# Nanobody swaps against a DUF910 family protein

The target was a DUF910 family protein from Bacillales.

Target sequence: MKSYFDVQQLLKRYGTVIYTGDRALDLELMEEEVNELNRMGMIDKQVFLQARIVLREEKRKAGS

Starting nanobody, numbered sequentially: QVQLVESGGGLVQAGGSLRLSCAASGFTGSPDISGWYRQAPGKQRELVAAIDNGGYTYYADFVKGRFTISRGNAKNTVYLQMNSLSVEDTAVYYCATDEEDGGRLITEQYWGQGTQVTVSS

Computed backbone of the complex, before any changes:
Amino acid sequence: MKSYFDVQQLLKRYGTVIYTGDRALDLELMEEEVNELNRMGMIDKQVFLQARIVLREEKRKAGS
Amino acid sequence: QVQLVESGGGLVQAGGSLRLSCAASGFTGSPDISGWYRQAPGKQRELVAAIDNGGYTYYADFVKGRFTISRGNAKNTVYLQMNSLSVEDTAVYYCATDEEDGGRLITEQYWGQGTQVTVSS
Repeated sequence: MKSYFDVQQLLKRYGTVIYTGDRALDLELMEEEVNELNRMGMIDKQVFLQARIVLREEKRKAGS
Repeated sequence: QVQLVESGGGLVQAGGSLRLSCAASGFTGSPDISGWYRQAPGKQRELVAAIDNGGYTYYADFVKGRFTISRGNAKNTVYLQMNSLSVEDTAVYYCATDEEDGGRLITEQYWGQGTQVTVSS
């Protein structure tokens, strides 16, 4: 898992598609969904780590 | 104020080993993901390895099993053991750590000033 697209595909596998037109809002919603999948035990802890790395990098690029 | 201080860099011959250390202090919340990045002249900074609060680790493909990231018992020190170094590993190595508070990501990422690693053949 290396890209924003990879995280989108992960969420799509669990039935979630996030695209609001607002990049900052999309990133917040994606982070919340990844956290929820982890809390429910639906993704491996290494997948959870990789997804967080990608999303946190994207949030820093967006500046908000 | 959060401070990250790297140490352990230096000059080493190809095939050699170095151990980098990153001492962190001053968190208001809790550190979560800590990582080592590197930047060679004329190249973009790239993630080398990362470790989270649960001890799960990530390594870039170019590491090829040669490096190990770990965390000290008090969780305020992060290490990168680098073995089988080659000239392509020459770069400034930076540690970076994010922070969460009450389960929420604080979006700031804290960076050290970097430590030079130079591998000679």

All structures and binding effects were computed, not measured.

## Trial 1: Ile33Val, Tyr56Phe, Thr57Arg

Binder Ile33, in CDR1, lay against target Leu49, Arg52, Ile53 and Arg56. In CDR2, Tyr56 met target Lys45 and Gln46, while Thr57 grazed Gln46 and Leu49. The predicted effect of these swaps was much weaker binding. No reliable pose emerged to show which was responsible, and the starting nanobody remained the working design.

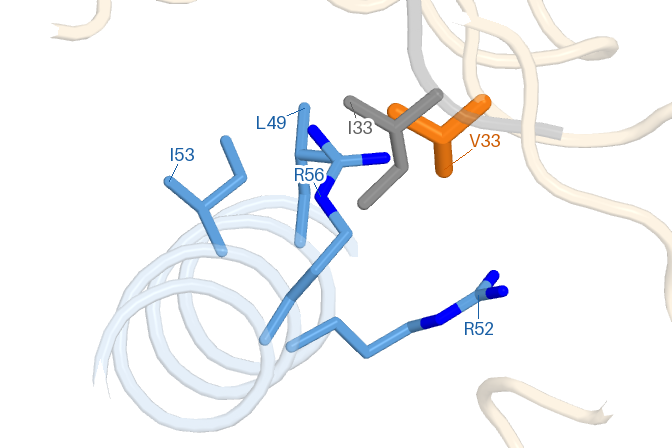
Ile33Val beside target Leu49, Arg52, Ile53 and Arg56, with the old side chain gray, the new orange and target residues blue. These views use one predicted model apiece and draw its polar contacts as dashes; only those that persist from model to model count as bonds in the text.

## Trial 2: Tyr58Lys, Ile106Phe

Binder Tyr58 (CDR2) rested on target Gln50 and Ile53; Ile106 (CDR3) had no lasting contact. In our computational screen, the pair was predicted to weaken binding and was dropped. The pose was uncertain, but lysine may have covered target Ile53 less well than an aromatic ring.

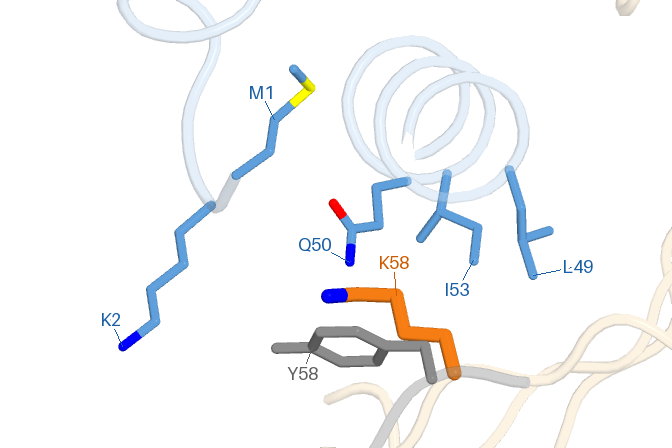
Tyr58Lys near target Gln50 and Ile53.

## Trial 3: Glu100Leu, Leu105Ile

In CDR3, Glu100 had no steady partner and Leu105 leaned on target Arg56. Owing to these swaps, the modelled complex weakened, so neither was kept. Ile105 met target Glu31 and Asn35 instead. Binder Asp52 and Gln109 lost their packing against target Leu49 and Arg60 respectively, possibly outweighing the new contacts.

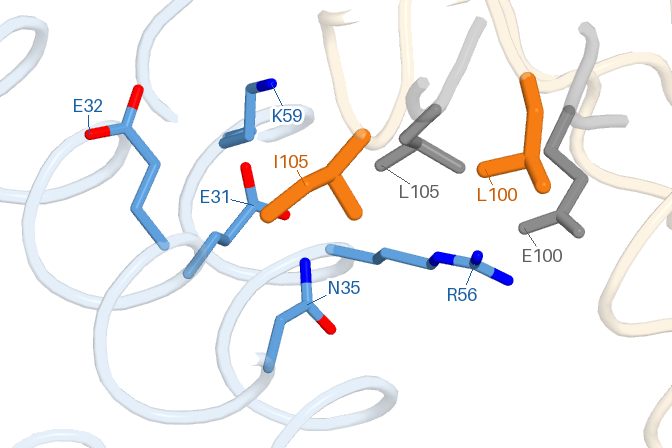
Leu105Ile and Glu100Leu with target Glu31, Asn35 and Arg56.

## Trial 4: Ile33Met, Thr107Ser

Binder Ile33 spanned its patch from target Leu49 to Arg56, while Thr107 (CDR3) brushed target Arg60. With both swaps present, the binder's hold was predicted to loosen, and they were discarded. Met33 retained only target Leu49 and Arg52, and binder Asp32 and Asp52 lost salt bridges to target Arg56 and Arg52 respectively. A new backbone hydrogen bond between Ser107 and target Arg56 apparently could not compensate.

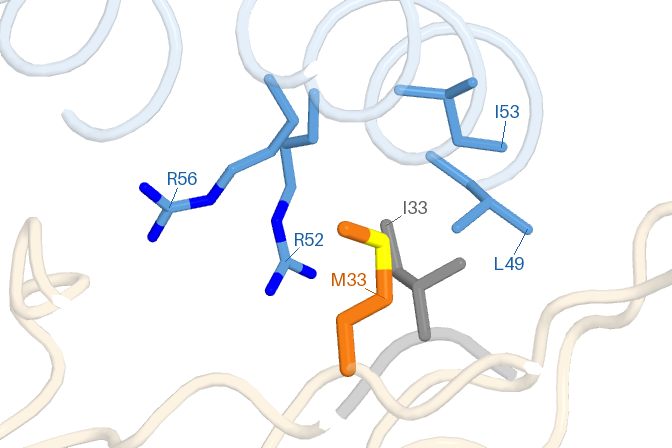
Ile33Met among target Leu49, Arg52, Ile53 and Arg56.

## Trial 5: Asp32Glu, Ile33Ala

Binder Asp32 formed salt bridges with target Arg52 and Arg56, which Ile33 also touched. These swaps, placed in the working design, shifted predicted binding very unfavorably and were rejected. No dependable pose resulted; lengthening the acid while shrinking its neighbor may have spoiled the fit to both arginines.

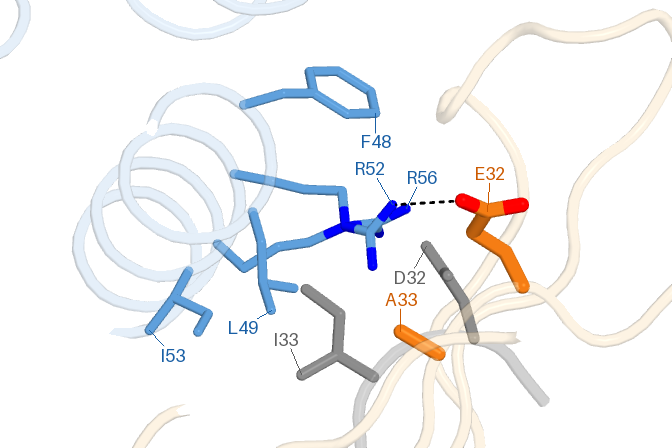
Ile33Ala and Asp32Glu near target Leu49, Arg52 and Arg56.

## Trial 6: Ile33Glu, Asp52Glu

Binder Ile33 and Asp52 (CDR2) both touched target Leu49 and Arg52, with Asp52 pairing with the arginine's charge. The expected effect was far weaker binding, and the pair was dropped. The binder could not be placed confidently. Despite the nearby arginines, burying charge against target Leu49 and Ile53 was plausibly costly.

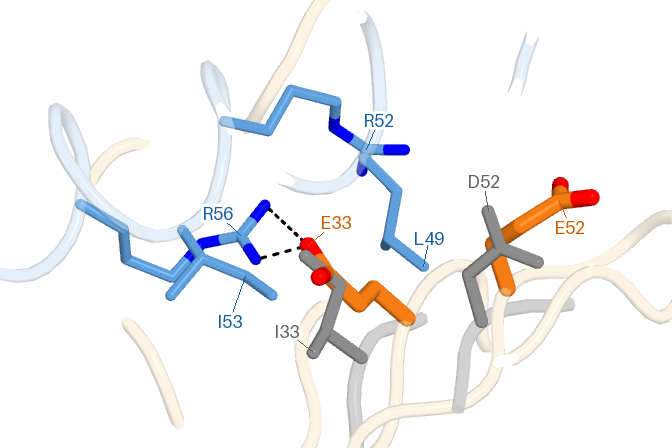
Ile33Glu and Asp52Glu with target Leu49, Arg52 and Ile53.

## Trial 7: Ile33Trp, Leu105Phe, Thr107Asp

Binder Ile33 and Leu105 shared target Arg56, and Thr107 skimmed target Arg60. Our screen predicted that this set greatly weakened binding, so it was discarded. Without a trustworthy pose, crowding by the larger rings was only a possibility.

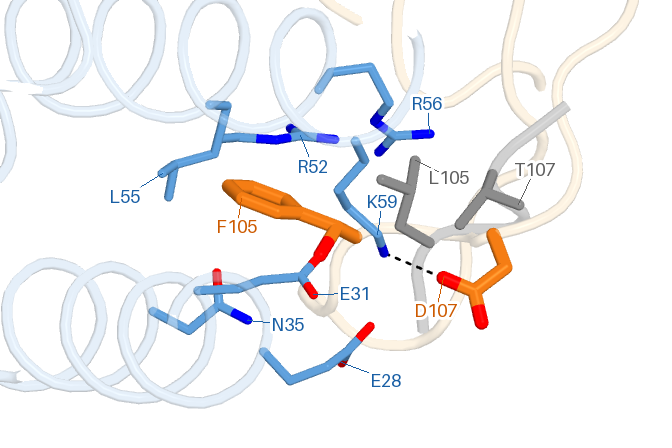
Leu105Phe and Thr107Asp near target Glu31, Arg56 and Lys59.

## Trial 8: Arg104Gly, Leu105Ile, Ile106Phe

Of these CDR3 residues, only Leu105 had a steady contact, with target Arg56. Owing to the swaps, the modelled complex strengthened, and this became the working design.

Gly104 made a backbone hydrogen bond to target Asn35, and Ile105 settled against target Glu31 and Glu32. Phe106 packed against target Arg56 and Lys59, with backbone hydrogen bonds to Glu31 and Lys59. Glycine's flexibility may have let the loop lie along the helices. Leu105Ile and Ile106Phe had each appeared in a losing pair, so their accompanying swaps seemed to matter.

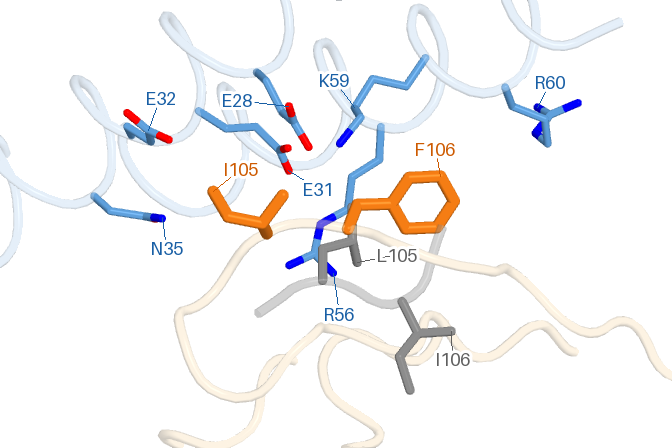
Leu105Ile and Ile106Phe with target Glu31, Glu32, Arg56 and Lys59.

## Trial 9: Tyr56Val, Thr107Gly

Binder Tyr56 now rested on target Lys45, and Thr107 had no steady partner. With both swaps present, the hold was expected to loosen; neither was kept. Val56 reached target Lys45, Gln46 and Leu49, but binder Phe106 lost its backbone hydrogen bonds. The adjacent Gly107 may have made that stretch too mobile.

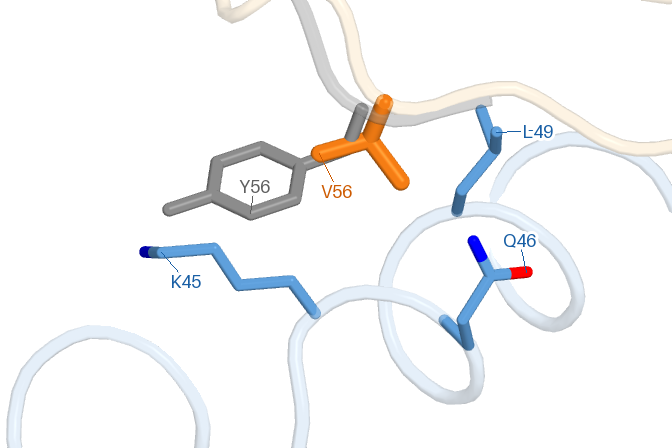
Tyr56Val beside target Lys45, Gln46 and Leu49.

## Trial 10: Glu100Asp, Ile105Gln, Phe106Gly

Binder Glu100 grazed target Arg56, while Ile105 and Phe106 together engaged target Glu31, Glu32, Arg56 and Lys59. Placed in the working design, the swaps shifted computed binding unfavorably and were rejected. Gln105 and Gly106 made only glancing contacts, and Asp100 no steady ones. Losing the loop's hydrophobic packing probably outweighed a contact gained between binder Ile33 and target Ile53.

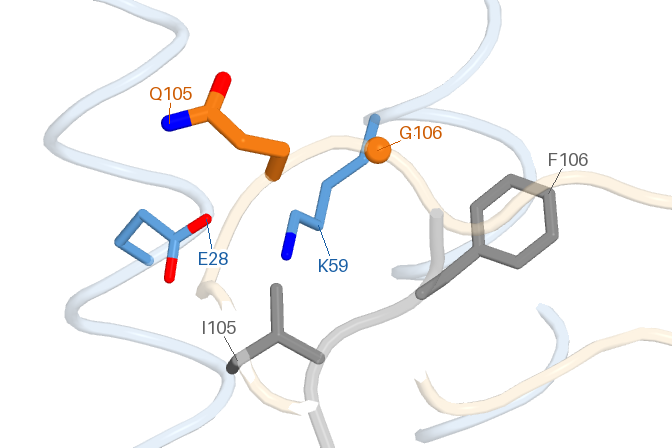
Phe106Gly and Ile105Gln near target Glu28 and Lys59, with the old binder laid onto the new pose.

## Trial 11: Gly54Asp, Tyr56Gly

In CDR2, Gly54 had no lasting contact and Tyr56 touched target Lys45. The computed effect was much weaker binding, so the working design stood. The pose moved: binder Asp54 and Asp52 paired with target Lys45, while the salt bridges from binder Asp32 to target Arg56 and from Asp52 to target Arg52 broke. Binder Asp98 also approached the like-charged target Glu31. The new pairing may have drawn the binder out of register.

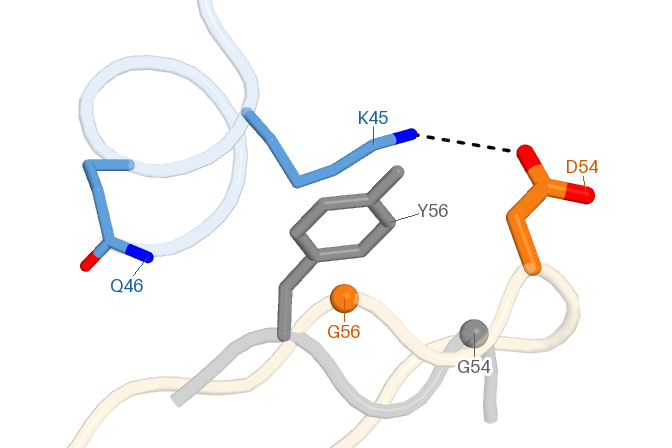
Tyr56Gly and Gly54Asp with target Lys45 and Gln46.

## Trial 12: Ala50Arg, Thr57Val, Gly104Met

Binder Ala50 (CDR2) brushed target Leu49 and Ile53; Thr57 and Gly104 made backbone hydrogen bonds to target Gln46 and Asn35 respectively. In our screen, the set was predicted to weaken binding sharply and was dropped. No convincing pose formed. Arginine may have crowded an already positive surface, or methionine restricted the CDR3 backbone.

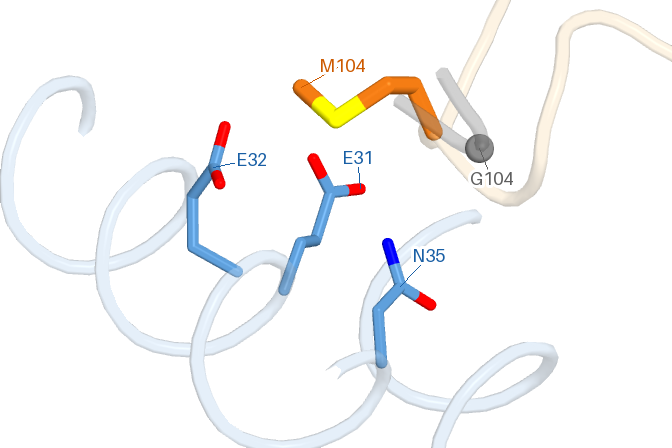
Gly104Met near target Glu31, Glu32 and Asn35.

## Trial 13: Tyr56Ala, Glu100Leu

Binder Tyr56 lay against target Lys45, and Glu100 only skimmed target Arg56. Owing to these swaps, the modelled complex strengthened, and both entered the working design.

Ala56 touched target Lys45 and Leu49, while Leu100 had no steady contact. Binder Asp52 gained packing against target Arg52, though Ile33 left target Arg56. Alanine may have let CDR2 sit closer. However, valine and glycine here, and Leu100 itself, had appeared in losing combinations, so neither swap could take sole credit.

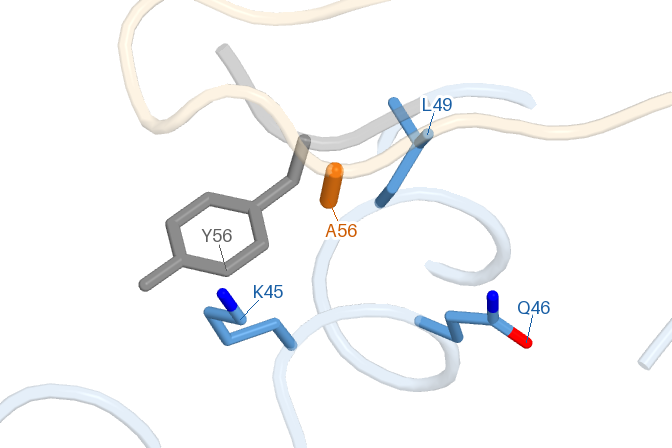
Tyr56Ala beside target Lys45, Gln46 and Leu49.

## Trial 14: Ile33Asp, Ala56Ile, Thr57Tyr

Binder Ile33 met target Leu49 and Arg52, Ala56 met target Lys45 and Leu49, and Thr57 grazed target Gln46 and Leu49. With these swaps present, the hold was predicted to loosen greatly, and they were discarded. The pose was unresolved; buried charge at position 33 or extra CDR2 bulk could have contributed.

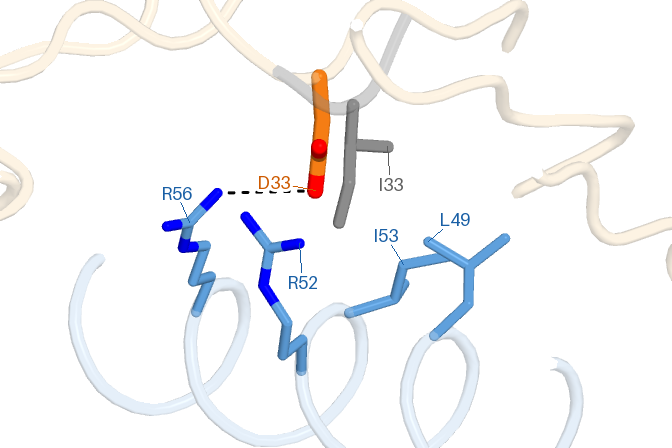
Ile33Asp among target Leu49, Arg52, Ile53 and Arg56.

## Trial 15: Tyr58Lys, Thr107Gly

Binder Tyr58 rested on target Gln50, while Thr107 lacked a steady contact. Placed in the working design, the pair shifted predicted binding very unfavorably and was rejected. Lys58 met target Ile53 instead. Binder Phe106 lost its hydrogen bond to target Glu31 and its packing against Lys59, again suggesting that Gly107 unsettled its neighbor.

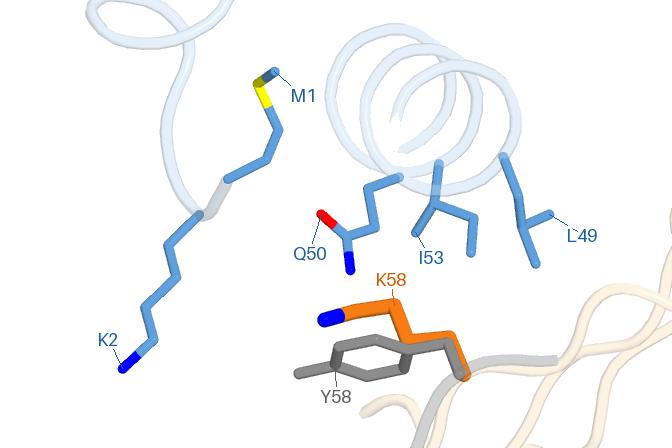
Tyr58Lys with target Leu49, Gln50 and Ile53.

## Trial 16: Asn53Ser, Tyr58Lys

In CDR2, Asn53 had no steady partner and Tyr58 touched target Gln50. The predicted effect was weaker binding, so neither swap was kept. Ser53 stayed unengaged and Lys58 made only faint contacts. Binder Leu47 and Asp98 lost packing against target Ile53 and Arg56 respectively, though Gln109 reached target Arg60. Every set containing Lys58 had lost, suggesting that the ring mattered.

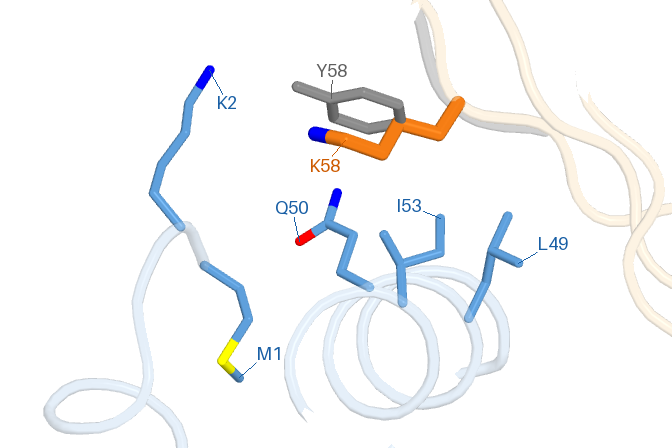
Tyr58Lys near target Lys2, Gln50 and Ile53.

## Trial 17: Gly104Ser, Gln109Asn

In CDR3, Gly104 hydrogen-bonded to target Asn35 and Gln109 leaned on target Arg56. Our screen predicted much weaker binding, and the pair was dropped. Neither replacement held a steady contact, and binder Asp52, Ala56 and Asp98 lost some packing. Serine may have constrained the loop, while asparagine perhaps lacked the reach.

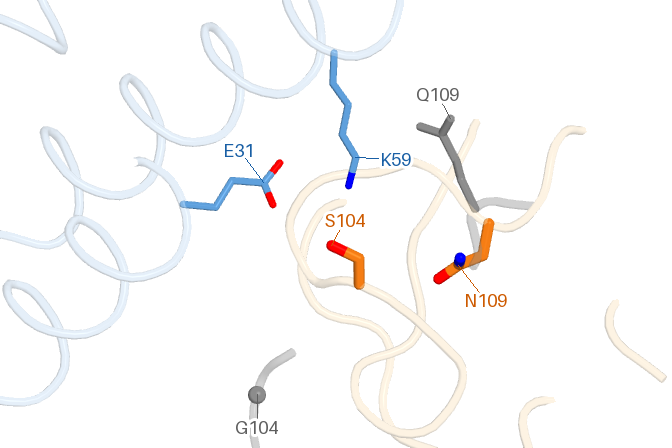
Gln109Asn and Gly104Ser with target Glu31 and Lys59, the old binder laid onto the new pose.

## Trial 18: Ile33Leu, Thr57Gln, Asp98Arg

Binder Ile33 touched target Leu49 and Arg52, Thr57 brushed target Gln46 and Leu49, and Asp98 (CDR3) formed a salt bridge with target Arg56. Owing to these swaps, the modelled complex weakened greatly, and they were discarded. No reliable pose remained, but repulsion between binder Arg98 and target Arg56 was a plausible cause.

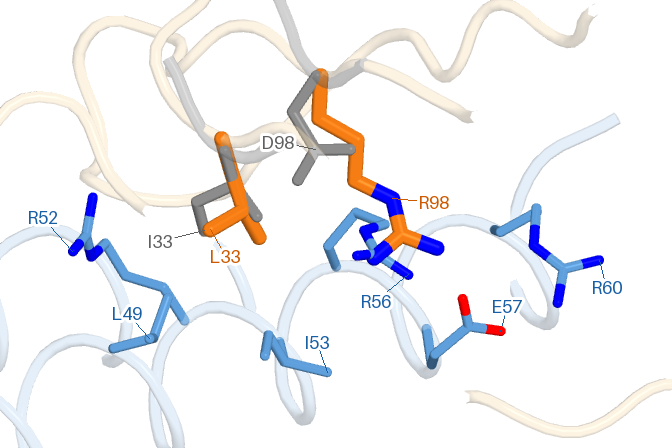
Ile33Leu and Asp98Arg near target Leu49, Arg52 and Arg56, with the variant laid onto the earlier pose.

## The final design

The best design came from trial 13 and carried Tyr56Ala, Glu100Leu, Arg104Gly, Leu105Ile and Ile106Phe. It was predicted to bind far better than the start, with moderate confidence in its interface.

Final sequence: QVQLVESGGGLVQAGGSLRLSCAASGFTGSPDISGWYRQAPGKQRELVAAIDNGGATYYADFVKGRFTISRGNAKNTVYLQMNSLSVEDTAVYYCATDELDGGGIFTEQYWGQGTQVTVSS

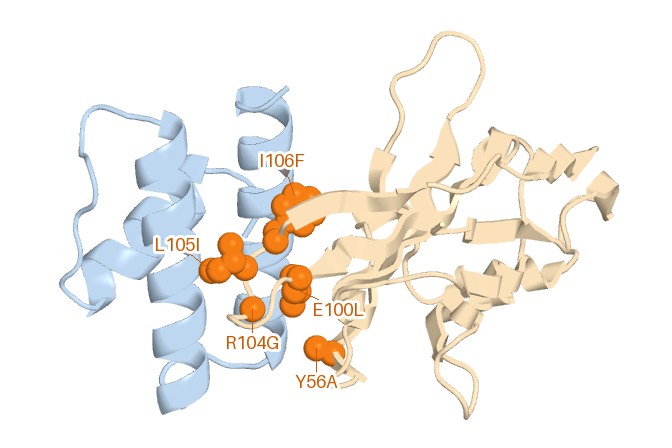
The final complex, with the target pale blue, the binder pale orange and the changed side chains as orange spheres.

## What the predictions favored

Because swaps always came in groups, preferences at single positions remained inferences. The predictions favored binder acids facing the target's basic residues: Asp32 and Asp52 at Arg52, Asp98 at Arg56, and framework Asp61 at Lys2. For packing, they favored binder Ile33 against target Leu49 and Arg52, a small Ala56 against target Lys45 and Leu49, and an aromatic Tyr58 on target Gln50.

In CDR3, they favored a flexible Gly104 beside target Asn35, hydrophobic Ile105 and Phe106 spanning target Glu31, Glu32, Arg56 and Lys59, and Gln109 reaching target Arg56.

They argued against replacing binder Ile33, since even sets with conservative replacements lost. Also disfavored, in the combinations tried, were lysine at binder position 58, arginine at 50 or 98, glycine at 106 or 107, serine or methionine at 104, and an acid at 54 together with glycine at 56.